# Design review: a minibinder against a Bacteroidia SCP domain

The surface covered by the binder is a patchwork of loops, short stretches of strand and helical edges, where aromatic side chains lie among small polar ones. It belongs to an SCP domain-containing protein from Bacteroidia, and the binder is a 65-residue helical miniprotein.

Target sequence: MNKVFYAACLVFLSGIFISCSKNDIDFNEPTPKNNIDLQKLLELVNNVRSEGTTCGSTYYPPVGSIVWNGKLEIAALKHSKDMMDNNFFSHTSSNGDTFLTRIGDAGYIYSSAGENIAMGYPSEESVMNGWLTSQGHCANIMNSSFTEMGVGRVENYWTQDFGKPKE

Starting binder sequence: MTLEEYVKRFNEKKEDGDDMSVEEFADSITPESLETYKKFFAKNFGEEFDVEELRNEVEAYRASQ

Modelled complex:
Amino acid sequence: MNKVFYAACLVFLSGIFISCSKNDIDFNEPTPKNNIDLQKLLELVNNVRSEGTTCGSTYYPPVGSIVWNGKLEIAALKHSKDMMDNNFFSHTSSNGDTFLTRIGDAGYIYSSAGENIAMGYPSEESVMNGWLTSQGHCANIMNSSFTEMGVGRVENYWTQDFGKPKE
Amino acid sequence: MTLEEYVKRFNEKKEDGDDMSVEEFADSITPESLETYKKFFAKNFGEEFDVEELRNEVEAYRASQ
């Protein structure tokens, strides 16, 4: 019988921990469920990046593929939950944080970053269409500096975070 | 309110930087997202809006396209 034990910093007597057990409780802090098809969304983004597109009136030629980053996903997911919980739609958190602060707090060390948000879209295809028809969102998707992204969806709030990791 | 008025009011309160078009707004409306928009409008305008009215406006818009 294994008891729940935590306490990387305290005594592991007979398997008793204070707040941290590595073996008996998976105490990964719960993140909100991410209501997306990750492979579909990554494919949609990379298809448009590989083909190039016009954002507003500006042509963006093909750029490199983007890869998924779990820290960017966590930052995005927390923001979508914040917007859903507090019924607002802004790049600024309910507590006043910027998207750059959220990304850094998730442990992503960036040299550059960007963010798209959306509300209401029912699918990956529809949110991508919405973003691509907006010049600013489209420009983020086509930004050659970004090499990683993460997307979080909670109910009908979407956040897409982009980054270039610091070397 | 008309669909255009819904879109205008949404665009006035969102802080995304880019306005949604009527087409984009209509594309974002589903039975599920109607509840999301209802909560948004209640919080930001202090109003409960008529979900059936918005649904009907979107359906009429879609039929006209």

On the target, the site takes in a stretch from N86 to T92, strand residues I117 and M119 with the adjoining G120–P122 loop, a mostly helical region from G130 to H137, and N156 and Y157. All structures and binding outcomes described here were computed, and none was measured. The starting design, which served as the first lead, could not be placed on the target with confidence. Each trial was built on, and compared with, the current lead.

## Trial 1: S28F

S28F was predicted to diminish binding. It replaced a small hydroxyl side chain in the binder's second helix with a bulky aromatic ring. Phenylalanine can anchor an interface when it finds a pocket, but neither version had a dependable pose, so no contact could account for the loss. S28 was kept.

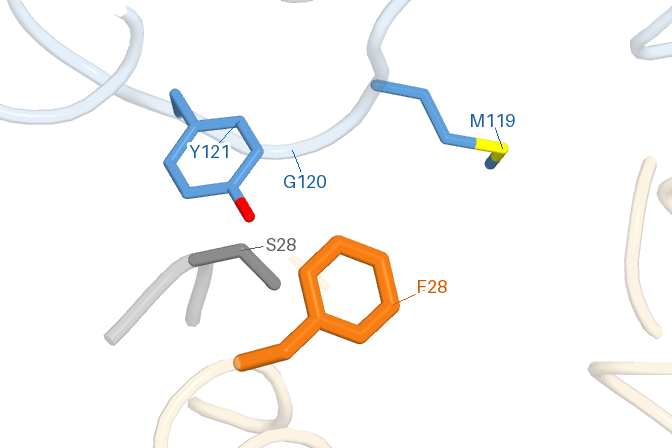
Binder substitution S28F near target M119, G120 and Y121, with the old side chain in gray, the new one in orange and target residues in blue. Only one of the repeated predictions is pictured each time, with dashes for its possible hydrogen bonds; some don't hold up in repeat predictions, and the text doesn't count them.

## Trial 2: K43Q

With K43Q, predicted affinity fell. The substitution removed a positive charge from the binder's third helix while retaining a long polar side chain. The binder's placement remained uncertain, leaving it unclear whether the charge mattered, and the lead kept its lysine.

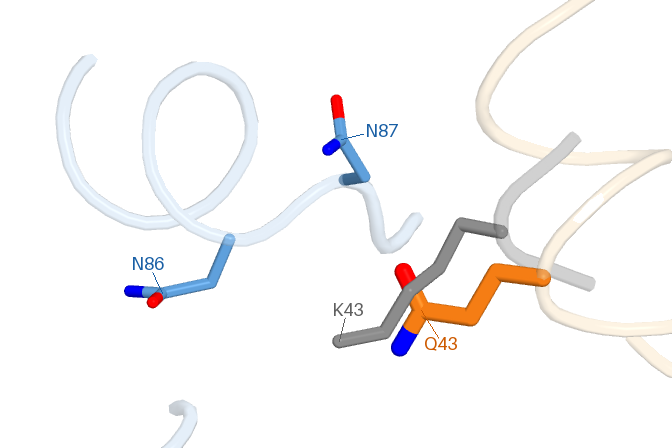
Binder substitution K43Q, shown with target N86 and N87.

## Trial 3: E15V+E32D

The pair E15V+E32D was predicted to diminish binding and was dropped. It exchanged an acidic loop residue of the binder for a branched hydrophobic one and shortened an acid in the third helix. With no reliable pose and both changes made at once, neither could be singled out.

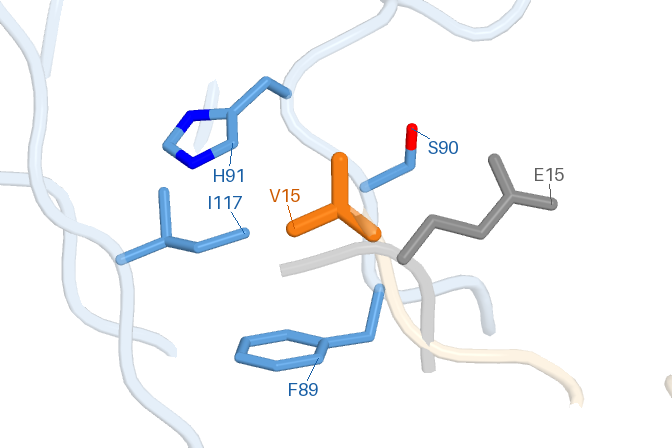
Binder substitution E15V, shown with target F89, S90, H91 and I117.

## Trial 4: E32I+N44L

Predicted affinity fell with E32I+N44L. Both substitutions put hydrophobic side chains in place of polar ones along the binder's third helix. Such groups generally help only when they are buried, and the model offered no trustworthy arrangement in which to judge that. Neither was retained.

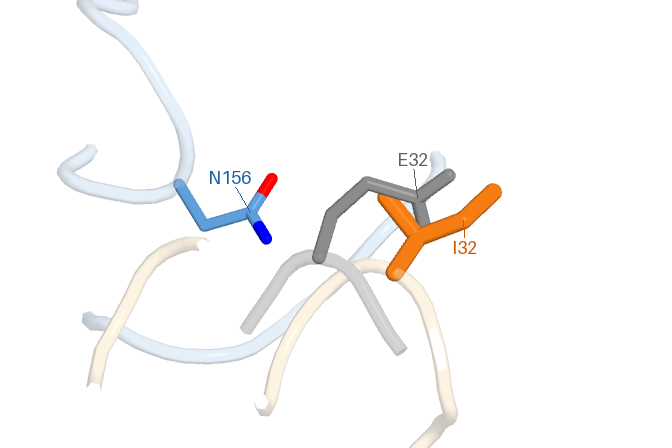
Binder substitution E32I, shown with target N156.

## Trial 5: T36N+Y37F

T36N+Y37F lowered predicted affinity. At neighboring positions in the binder's third helix, threonine gave way to an amide and tyrosine lost its hydroxyl. Both changes altered the hydrogen bonds the helix could offer, but the pose was too uncertain to identify any that were lost. The lead was unchanged.

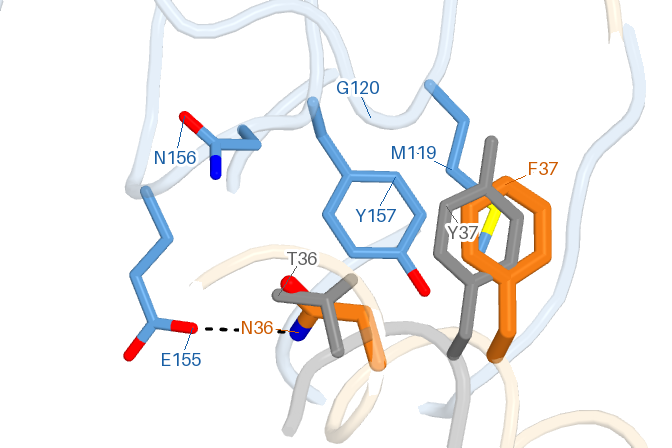
Binder substitutions T36N+Y37F, shown with target M119, G120, E155, N156 and Y157.

## Trial 6: D16F

D16F was predicted to diminish binding. It put a large, nonpolar ring in place of a short acid in the loop between the binder's first two helices. The variant still had no well-defined position on the target, and it was set aside.

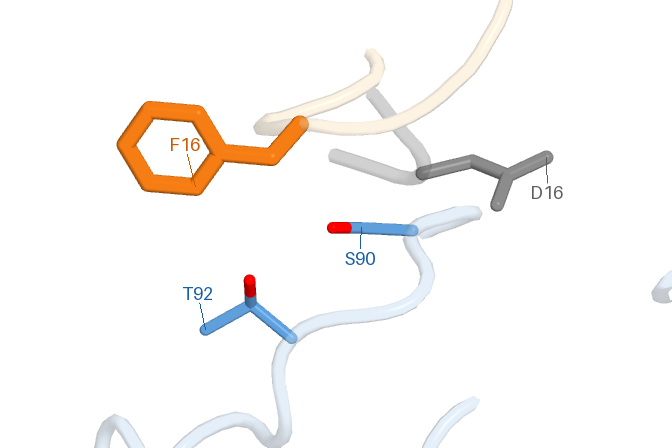
Binder substitution D16F with target S90 and T92, the old binder being laid onto the new pose.

## Trial 7: D18G

Predicted affinity fell when D18G was introduced. Further along the same binder loop, glycine removed a carboxylate and allowed the backbone more freedom. Either effect could have been costly, but without a credible pose the cause remained open. D18 stayed.

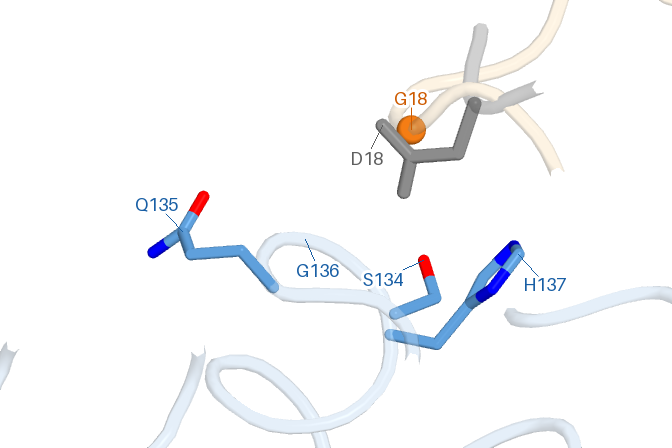
Binder substitution D18G, shown with target S134, Q135, G136 and H137.

## Trial 8: D16G

D16G reduced predicted affinity and was discarded. Aspartate at binder position 16 had now fared better than both a large ring and no side chain at all. This hinted that its charge or its effect on loop shape was useful, although the placements were too doubtful to support a firm reason.

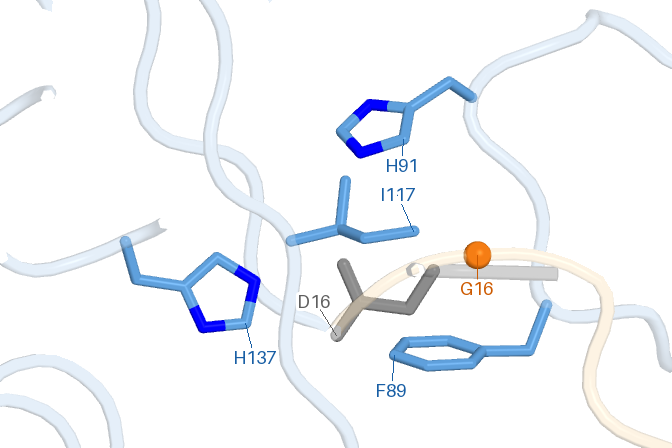
Binder substitution D16G, shown with target F89, H91, I117 and H137.

## Trial 9: S33T+Y37M

Together, S33T+Y37M were predicted to diminish binding. In the binder's third helix, they added a methyl group at position 33 and traded an aromatic ring for a flexible thioether at 37. Both variants lacking Y37 had lost ground, but each carried a second substitution and lacked a reliable pose, so the tyrosine's role was not isolated. The starting design remained the current lead.

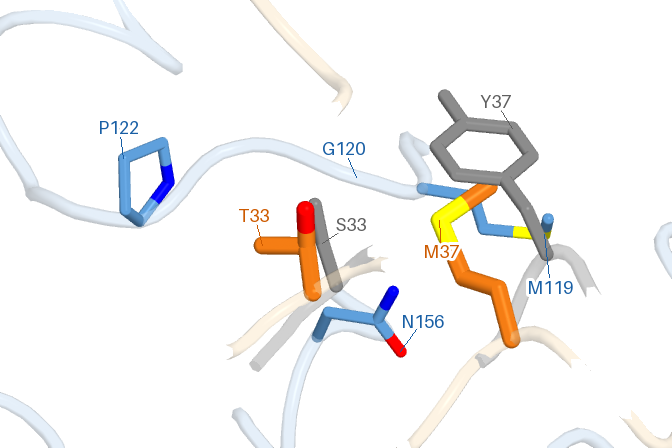
Binder substitutions S33T+Y37M, shown with target M119, G120, P122 and N156.

## Trial 10: E24Q

With E24Q, predicted affinity rose sharply. The binder now took up a defined position on the target. The side chain of Q24, in its second helix, formed hydrogen bonds with the backbone of target G130 and with T133, while its own backbone bonded to target Y121.

Glutamate and glutamine are almost the same size, but a charged glutamate can only accept hydrogen bonds, whereas glutamine can also donate them. An amide can therefore satisfy a backbone carbonyl that a carboxylate would repel, and it costs less to withdraw from water. That difference probably let the helix settle against this uncharged patch. E24Q was carried forward as the current lead.

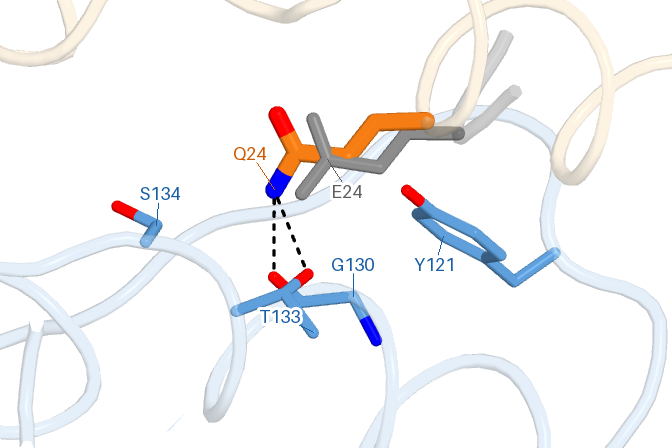
Binder substitution E24Q, shown with target Y121, G130, T133 and S134.

## Trial 11: K14V

K14V was predicted to boost binding by a large margin. Binder position 14, in the loop after the first helix, rested against target F89 both before and after the change. Valine offered that ring a compact hydrophobic surface without lysine's flexibility or charge.

The surrounding loop also rearranged. Binder E15 gave up its backbone-to-backbone hydrogen bonds with target F89 and H91 and its contact with S90, and came to lie against H91. The backbone of binder G17 gained a hydrogen bond to target H137, and binder D18 met F89. The benefit may thus have come from reseating the loop as well as from the valine itself. V14 joined Q24 in the current lead.

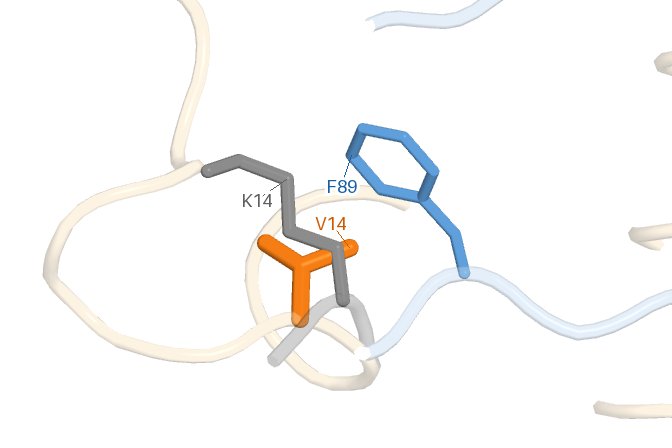
Binder substitution K14V, shown with target F89.

## Trial 12: D19E+N44Q

Predicted affinity rose with D19E+N44Q. Each substitution lengthened a side chain by a methylene group while preserving its chemistry. Binder position 19, in the loop, had no persistent contact with the target in either form. Position 44, in the third helix, hydrogen-bonded to the backbone of target N87 as either amide.

The contacts changed elsewhere. Binder E15 regained its contact with target S90 and formed a hydrogen bond to the backbone of H91. Meanwhile, binder G17 lost its bond to H137, D18 left F89, and K43 lost a bond to the backbone of target N86. A small shift in seating may have been responsible, but these exchanges did not clearly explain the gain, and neither substitution was tested alone. Both were carried forward.

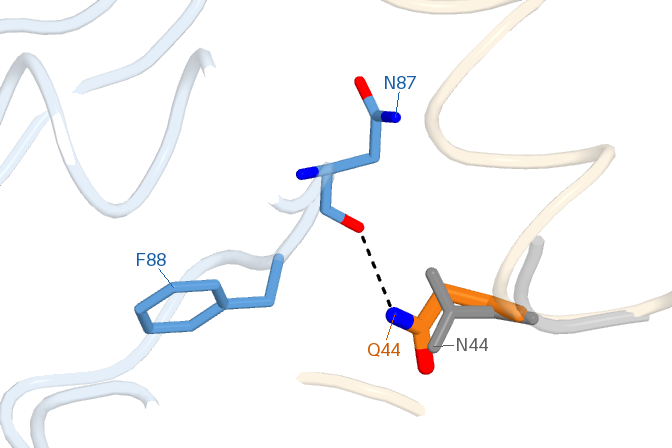
Binder substitution N44Q, shown with target N87 and F88.

## Trial 13: K39R

K39R left predicted affinity essentially unchanged. In the binder's third helix, lysine had only grazed target N87, whereas arginine formed a salt bridge with target E155. Ion pairs at the edge of an interface often gain little, because both partners must give up water and mobility, which may have been the case here. The current lead kept K39.

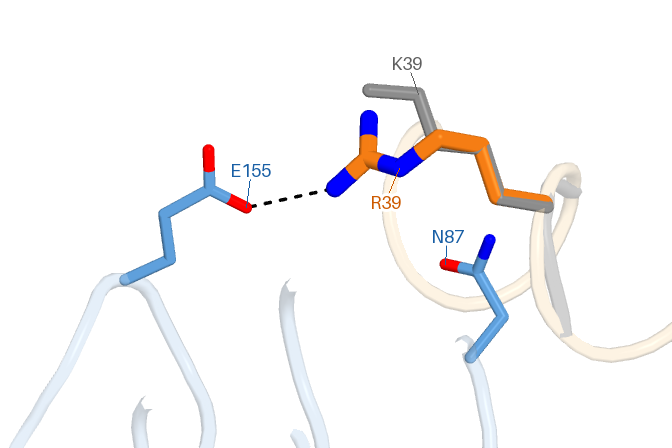
Binder substitution K39R, shown with target N87 and E155.

## Trial 14: I29V+K38R

Predicted affinity held steady with I29V+K38R. Neither binder position 29, in a loop, nor position 38, in the third helix, made lasting contact with the target before or after. The backbone of binder E32 picked up a hydrogen bond to target N156, without evident benefit. These conservative changes away from the interface appeared to be tolerated, but were not adopted.

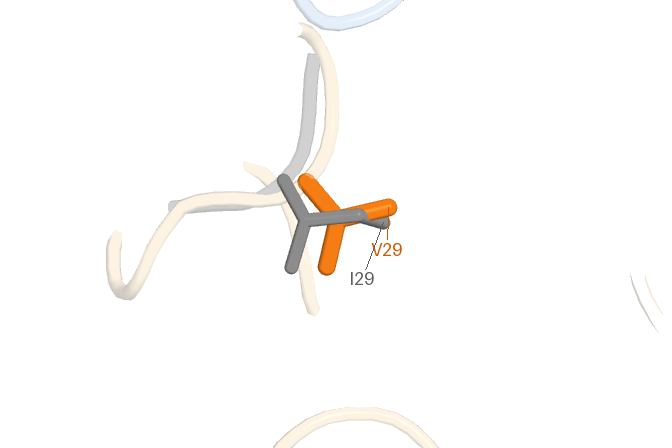
Binder substitution I29V, with no target residue close enough to be drawn.

## Trial 15: E15D

E15D made no appreciable difference to predicted binding. Like glutamate, the shorter aspartate in the binder loop hydrogen-bonded to target S90 and the backbone of H91 and nestled against both residues. The loop seemed able to deliver a carboxylate to this spot at either length. E15 was retained.

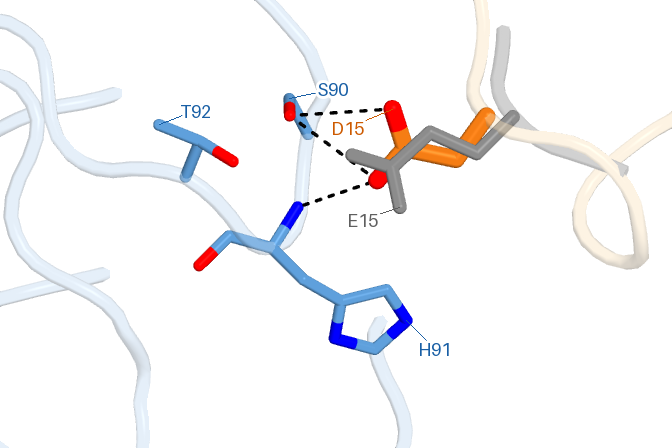
Binder substitution E15D, shown with target S90, H91 and T92.

## Trial 16: E15D+K39R

Combining E15D+K39R left predicted affinity about level with the current lead. Binder D15 preserved the contacts with target S90 and H91, and R39 again paired with target E155. Each behaved as it had alone, with no sign of cooperation, and the pair was not kept.

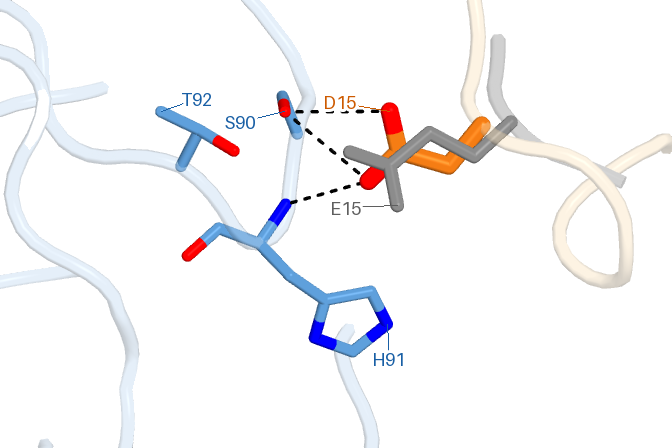
Binder substitution E15D from the paired variant, shown with target S90, H91 and T92.

## Trial 17: E32D+K39R

E32D+K39R was predicted to leave binding much as it was. Binder position 32, early in the third helix, only brushed target N156 with either acid. R39 formed its salt bridge with target E155 and added a hydrogen bond to N87. None of the variants carrying this arginine had pulled ahead, suggesting that its polar contacts were worth little more than the water they displaced. The current lead stood.

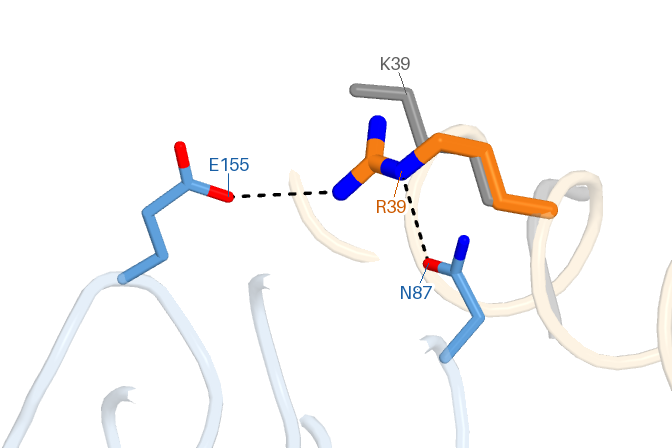
Binder substitution K39R from the paired variant, shown with target N87 and E155.

## The resulting design

The best design overall came from trial 12 and carried K14V+D19E+E24Q+N44Q. Its predicted affinity was far above that of the start, and its interface was modelled with confidence.

Final binder sequence: MTLEEYVKRFNEKVEDGDEMSVEQFADSITPESLETYKKFFAKQFGEEFDVEELRNEVEAYRASQ

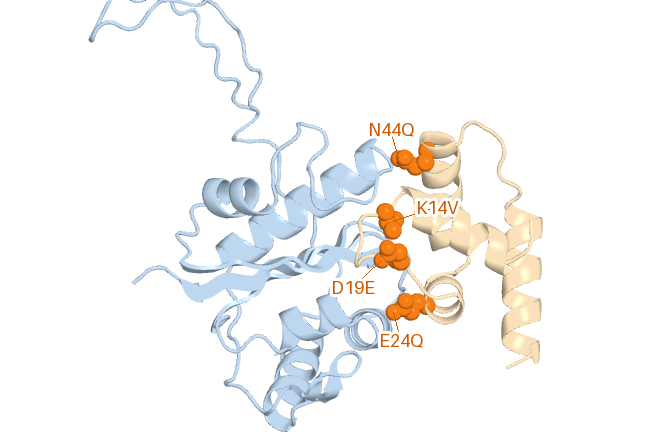
The whole final complex, with the target in pale blue, the binder in pale orange and the side chains that differ from the start as orange spheres.

## What this target wants from a binder

The predictions favored a hydrophobic center over target F88, F89 and M119. Binder F10 and F40 lay against both F89 and M119, with F40 also reaching F88. M20 and Y37 covered more of M119, and Y37 hydrogen-bonded to its backbone. F10, M20 and F40 were never varied, so their importance was inferred from the structure alone. The strongest direct evidence favored a neutral amide at binder position 24, facing target G130 and T133, and a compact hydrophobic side chain at position 14, against F89.

Around that center, the models favored polar groups matched to the target's backbone and polar side chains. Either acid served at binder position 15 beside target S90 and H91. In the final model, binder D18 hydrogen-bonded to H91 and H137 and touched I117. An amide at binder position 44 engaged the backbone of N87, with K43 lying against the same residue. Small binder residues lined the remaining edge: S28 at target G120 and Y121, T30 at P122, S33 at G120 and N156, and T36 at N156 and Y157.

The predictions argued most clearly against glutamate at binder position 24 and lysine at 14, and offered no reward for a salt bridge to target E155. More tentatively, they disfavored phenylalanine at 16 or 28, glycine at 16 or 18, glutamine at 43, and the paired substitutions that removed Y37 or made polar positions hydrophobic. Those variants were all assessed before the binder had a reliable pose, so they might behave differently in the final design.